Designing a minibinder against a Planctomycetota biotin ligase

The surface covered by this binder centres on an exposed β-strand edge of the target, biotin--[biotin carboxyl-carrier protein] ligase from Planctomycetota. A partly hydrophobic helix lies on one side, and a second helix running into a loop lies on the other. The structures and binding effects described here all come from computation, not measurement.

Target sequence: MSSEFSPRDCASGSPESLAPPDPIDPAALLAASGLATFEHSSEIVSTMERAREMAITVGLPLPAAIVADRQTFGRGQQGARWWQAPGSLAVSVVLGAVDAGTPAVPLAPQPIWSLACGVALAETLALLLPTVRPRVRWPNDIEVQGKKLAGILVETAPGDRVIFGIGVNTTGSAATAPIPLRTKLTTLPDLTGRPLPRQRVLAEFLPRFFQLLRAIAADPGVLQLRYRPLCALTGQVVTIHRGGTLLRGLCRGIAADGALLLDAETGPLRVHSGSLTDPADVWRGCEPA

Starting binder, 63 residues: MKVFGTAEEAREELGEDLEKYSIIATKNAIFAATKEELKNRELLSEFFKFLEFLTPEEKRRYR

The binder's second strand pairs with the target's edge, Ile23 with target His40 and Ala25 with target Phe38. Its first helix reaches target Pro26, its third meets target Arg50, and its fourth lies along target Ile56 to Pro61. Every mutation is in the binder, and each candidate is built on the best design so far.

The first candidate is p.Arg11Tyr + p.Ser22Leu + p.Ile23Asn + p.Leu38Asn. Arg11 hydrogen-bonds to target His40 and the backbone of target Ile24, and Ser22 to target Glu39 and Ser41. Ile23 pairs with target His40, while Leu38 rests against target Arg50. Predicted binding falls sharply, and no reliable bound arrangement emerges. Leucine lacks serine's hydroxyl and asparagine is a poor strand former, so the pairing may suffer, but the four effects cannot be separated.

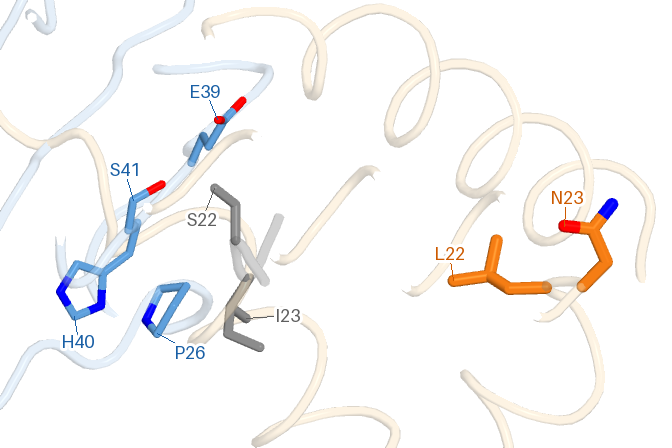
Mutations p.Ile23Asn and p.Ser22Leu, overlaid on the earlier pose near target Pro26, Glu39, His40 and Ser41, with old side chains gray, new ones orange and target residues blue. Only one of the repeated predictions is pictured each time, with dashes for its possible hydrogen bonds; a bond that most other predictions lack is treated as absent in the text.

Next comes p.Glu19Asp + p.Arg41Lys. Glu19, in the second helix, grazes target Ser42, and Arg41, in the fourth, leans on target Ile56. The model says the interface is about as strong as before. Asp19 hydrogen-bonds to target Ser42, and Lys41 still reaches target Ile56. Both swaps preserve charge, which probably explains the indifference. The starting design stays.

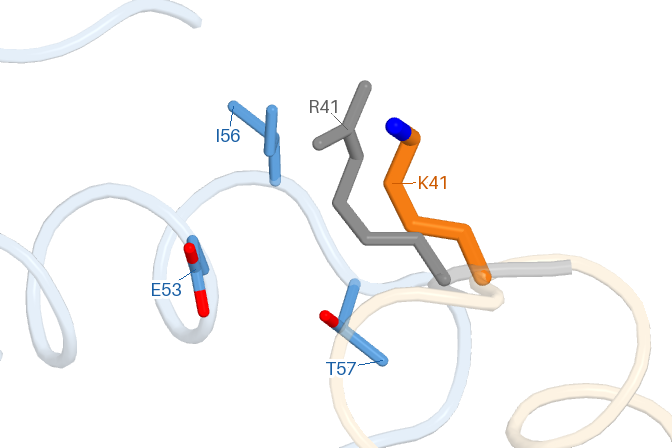
Mutation p.Arg41Lys beside target Glu53, Ile56 and Thr57.

In p.Ala25Trp + p.Arg41Tyr, aromatic rings replace the arginine against target Ile56 and the strand alanine that nestles against target Pro26 and Leu30. The calculations strongly disfavor complex formation, giving no trustworthy pose. Tryptophan probably cannot fit while the backbone stays paired with target Phe38, although the tyrosine may contribute.

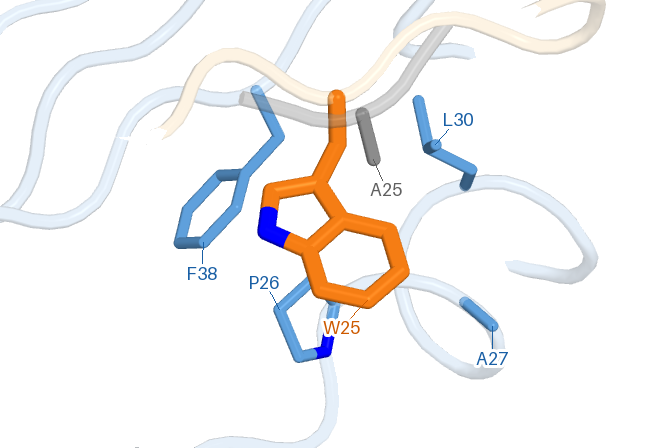
Mutation p.Ala25Trp with target Pro26, Ala27, Leu30 and Phe38.

The candidate p.Arg11Glu + p.Glu19Ile + p.Arg41Ile + p.Ser45Ala alters Arg11, with its hydrogen bonds, and the residues touching target Ser42 and Ile56. It also replaces Ser45, which sits against target Val58 and hydrogen-bonds to its backbone. This binder is predicted to underperform the best design so far. Glu11 has no lasting contact, Ile19 only brushes target Ser42, and Ile41 and Ala45 keep their packing, though Ala45 loses the hydrogen bond. Binder Ile23 gains contact with target Pro26. Lost polar contacts may explain the decline, as may a new acid near target Asp25.

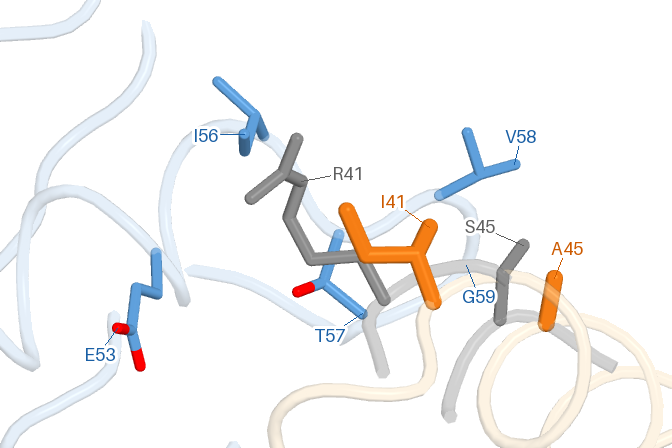
Mutations p.Arg41Ile and p.Ser45Ala near target Ile56, Thr57 and Val58.

With p.Ser22Ala + p.Ala25Pro, both changes fall in the pairing strand, at the serine bonded to target Glu39 and Ser41 and the alanine opposite target Phe38. Predicted affinity ends up far lower, with no dependable placement on the target. Proline has no backbone amide hydrogen to donate and likely disrupts the pairing, while alanine removes a hydroxyl. Neither is tested alone.

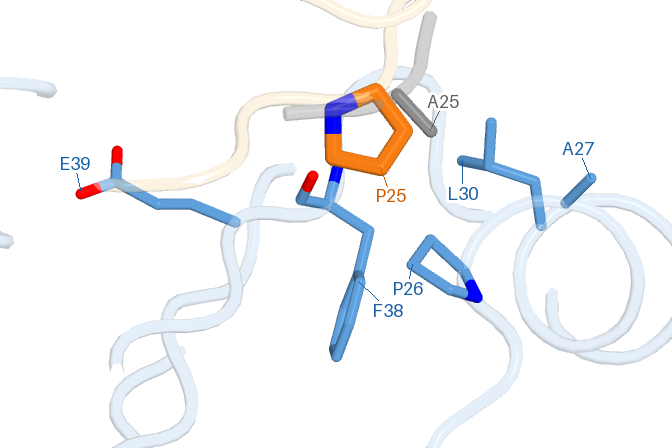
Mutation p.Ala25Pro, overlaid on the earlier pose near target Pro26, Leu30 and Phe38.

Now consider p.Ala7Thr + p.Ser22Arg + p.Lys39Asp + p.Arg63Asn. Ala7 touches target Pro26, Ser22 bonds to target Glu39 and Ser41, Lys39 skims target Glu53, and Arg63 has no regular partner. Computed binding goes down steeply. Thr7 adds a hydrogen bond to target Asp25 and Arg22 forms a salt bridge with target Glu39, while Asn63 stays uninvolved. However, Arg22 also approaches the positive target Arg50, Asp39 lies near the negative target Glu53, and binder Arg11 loses its bond to target His40. Repulsion plausibly outweighs the gains: a new charge has to suit all its neighbours.

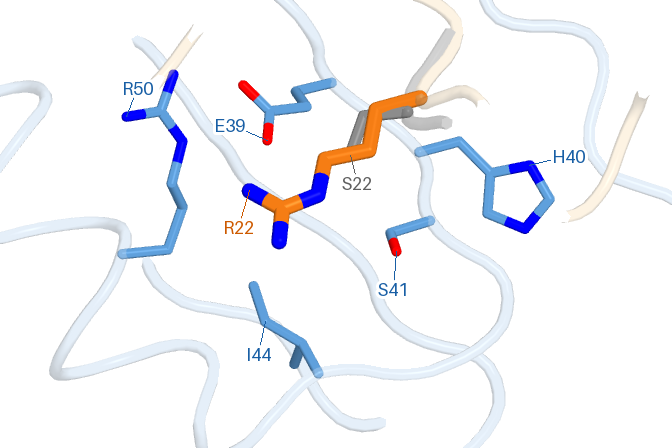
Mutation p.Ser22Arg among target Glu39, Ser41, Ile44 and Arg50.

The single mutation p.Leu44Gln replaces a fourth-helix leucine lying against target Thr57. In the model, interface strength is essentially unchanged. Gln44 hydrogen-bonds to target Arg50 instead, and binder Lys35 gains a bond to the backbone of target Glu43. Polar contacts seem to compensate for the lost packing, and the starting design remains the reference.

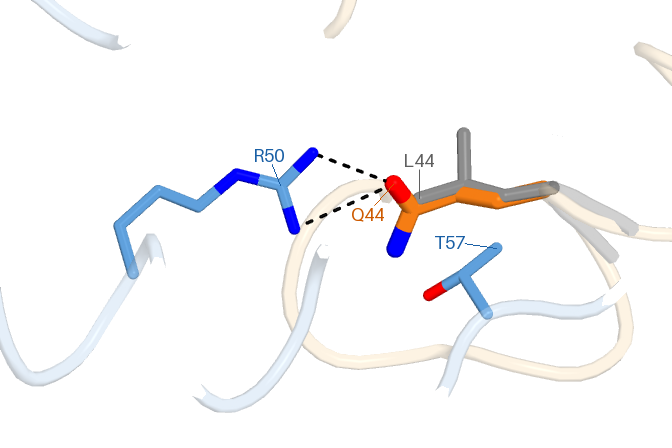
Mutation p.Leu44Gln with target Arg50 and Thr57.

Another candidate combines p.Glu19Tyr + p.Ile23Lys + p.Thr26Ile + p.Ser45Val. The original residues meet target Ser42, His40, Thr37 and Val58, respectively. Complex formation is heavily disfavored in the calculations, which settle on no credible arrangement. Two changes fall in the pairing strand, which again may be the sensitive part, but there are no new contacts to identify the cause.

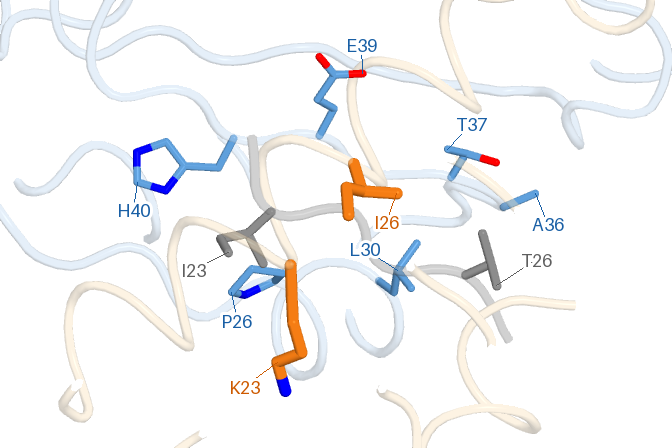
Mutations p.Ile23Lys and p.Thr26Ile, overlaid on the earlier pose near target Pro26, Thr37 and His40.

In the fourth helix, p.Arg41Thr + p.Ser45His changes the residues against target Ile56 and Val58. This binder is expected to perform like the best design so far, and is not kept. Thr41 only grazes target Thr57, while His45 packs against target Val58 without the hydrogen bond. Neither the long arginine nor that bond appears essential.

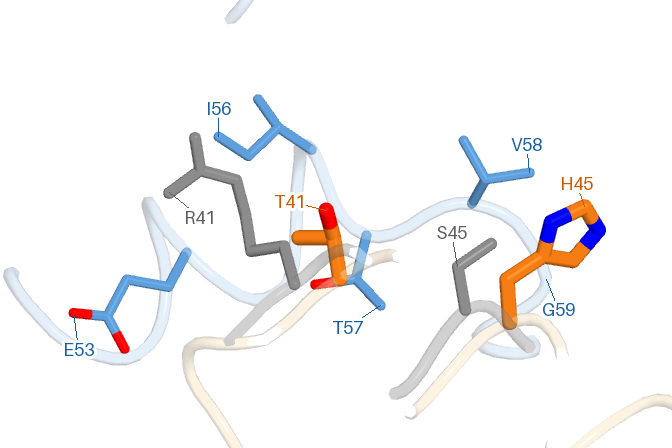
Mutations p.Ser45His and p.Arg41Thr along target Ile56, Thr57 and Val58.

The pair p.Glu19Gln + p.Leu38Phe alters the light touch on target Ser42 and the leucine that meets target Arg50 through packing and a backbone hydrogen bond. Affinity, as modelled, comes out lower. Gln19 still brushes target Ser42, and Phe38 contacts target Glu39 and Arg50, without the hydrogen bond. The ring may fit poorly between these charged side chains, though the lost charge at binder position 19 could also matter.

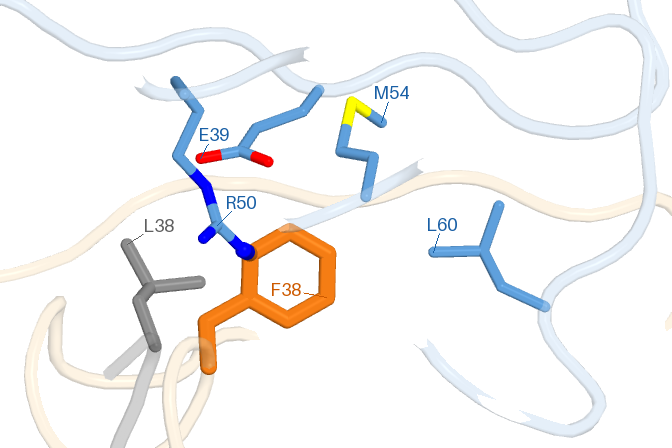
Mutation p.Leu38Phe with target Glu39, Arg50, Met54 and Leu60.

Next, p.Lys39Arg + p.Arg41Thr replaces the third-helix lysine skimming target Glu53 and the arginine on target Ile56. Predicted binding stays put. Arg39 forms a salt bridge with target Glu53, and Thr41 packs against target Ile56. An exposed salt bridge competes with water, which may be why no net gain appears. The starting design is retained.

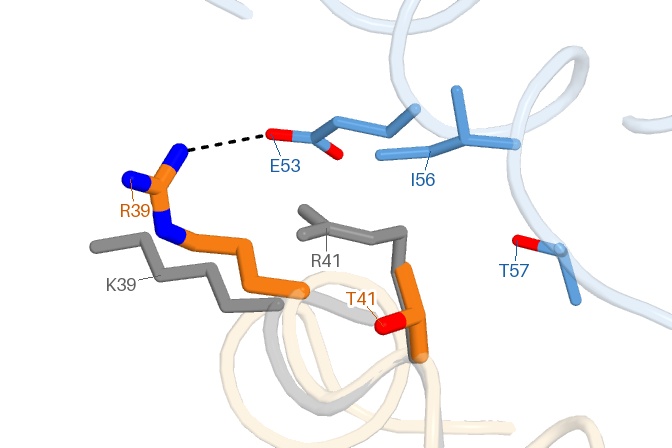
Mutations p.Arg41Thr and p.Lys39Arg near target Glu53, Ile56 and Thr57.

The candidate p.Lys49Leu + p.Leu54Ala changes one residue in the fourth helix and one in the following loop, neither in regular contact with the target. The model gives it a stronger interface, making it the best design so far. Neither new residue makes a lasting contact. Binder Lys35 gains a bond to the backbone of target Glu43, while Arg11 loses its bond to target His40 and Ser22 its bond to target Glu39. These contacts do not explain the gain, which might come through the binder's own fold.

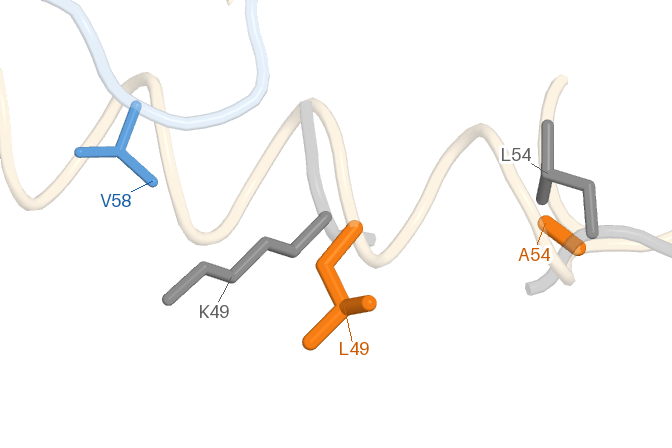
Mutations p.Lys49Leu and p.Leu54Ala with target Val58.

Onto that design goes p.Ala7Met + p.Thr34Asp + p.Leu44Gln + p.Glu46Arg. Ala7 touches target Pro26 and Leu44 target Thr57, while Thr34 and Glu46 have no consistent partners. The calculations favor complex formation more than before, and all four mutations are carried forward. Met7 spans target Pro26 and Ala27, Gln44 bonds to target Arg50, and Asp34 and Arg46 stay clear. Binder Arg11 and Arg41 gain salt bridges with target Asp25 and Glu53, respectively. The hydrogen bonds to the backbones of target Ile24 and Glu43 disappear, as does packing on target Pro61. Broader hydrophobic cover and better charge pairing are plausible reasons, but no single mutation can take the credit, and p.Leu44Gln alone was neutral earlier.

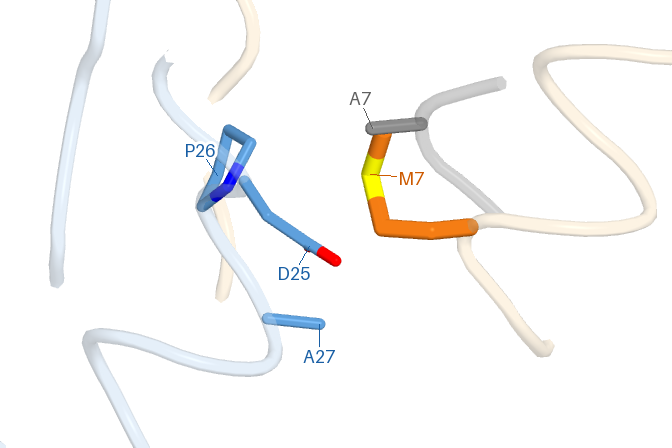
Mutation p.Ala7Met beside target Asp25, Pro26 and Ala27.

The mutation p.Leu51Phe enlarges a fourth-helix residue that has no sustained contact with the target. This binder is predicted to outperform the best design so far, and replaces it. Phe51 makes no steady contact either, so the interface offers no direct explanation; the ring may improve packing within the binder.

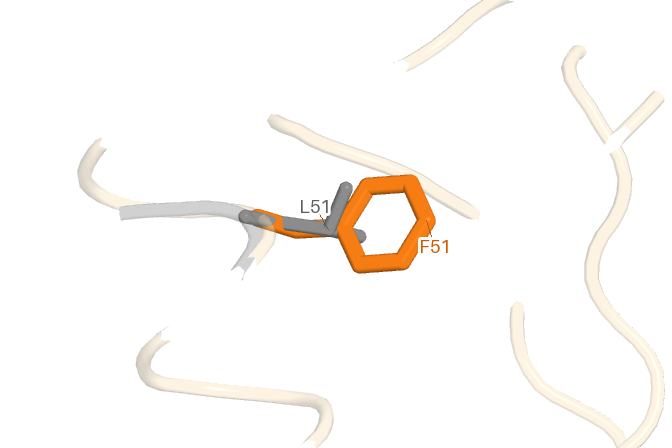
Mutation p.Leu51Phe, with no target residue close enough to draw.

The best design overall carries p.Ala7Met + p.Thr34Asp + p.Leu44Gln + p.Glu46Arg + p.Lys49Leu + p.Leu51Phe + p.Leu54Ala. It is predicted to bind far better than the starting design, with a confidently modelled interface.

Final sequence: MKVFGTMEEAREELGEDLEKYSIIATKNAIFAADKEELKNRELQSRFFLFFEFATPEEKRRYR

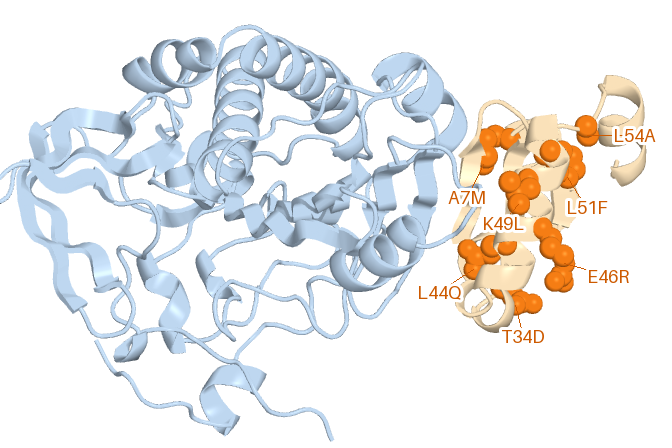
The whole final complex, with the target pale blue, the binder pale orange and side chains that differ from the start as orange spheres.

The predictions favor a binder that keeps its strand paired with target Phe38 and His40. That means a small Ser22 bonding to target Ser41, strand-friendly Ile23, Ile24 and Thr26, and a compact Ala25 beside target Pro26. Every candidate altering this strand fares much worse, though always with several mutations at once.

Around the strand, the favored design has hydrophobic Met7 over target Pro26 and Ala27, positive Arg11 by target Asp25, and aliphatic Leu38 against target Arg50. Binder Phe48 covers target Thr57, Gly59 and Leu60, with Leu49 now also touching target Gly59. The remaining fourth-helix contacts look more forgiving: binder position 41 accepts arginine, lysine or threonine, position 44 leucine or glutamine, and position 45 serine or histidine. The predictions argue against tryptophan or proline at binder position 25, and against like charges near target Arg50 or Glu53. They also favor exploring residues just outside the interface, where gains can appear without direct contact.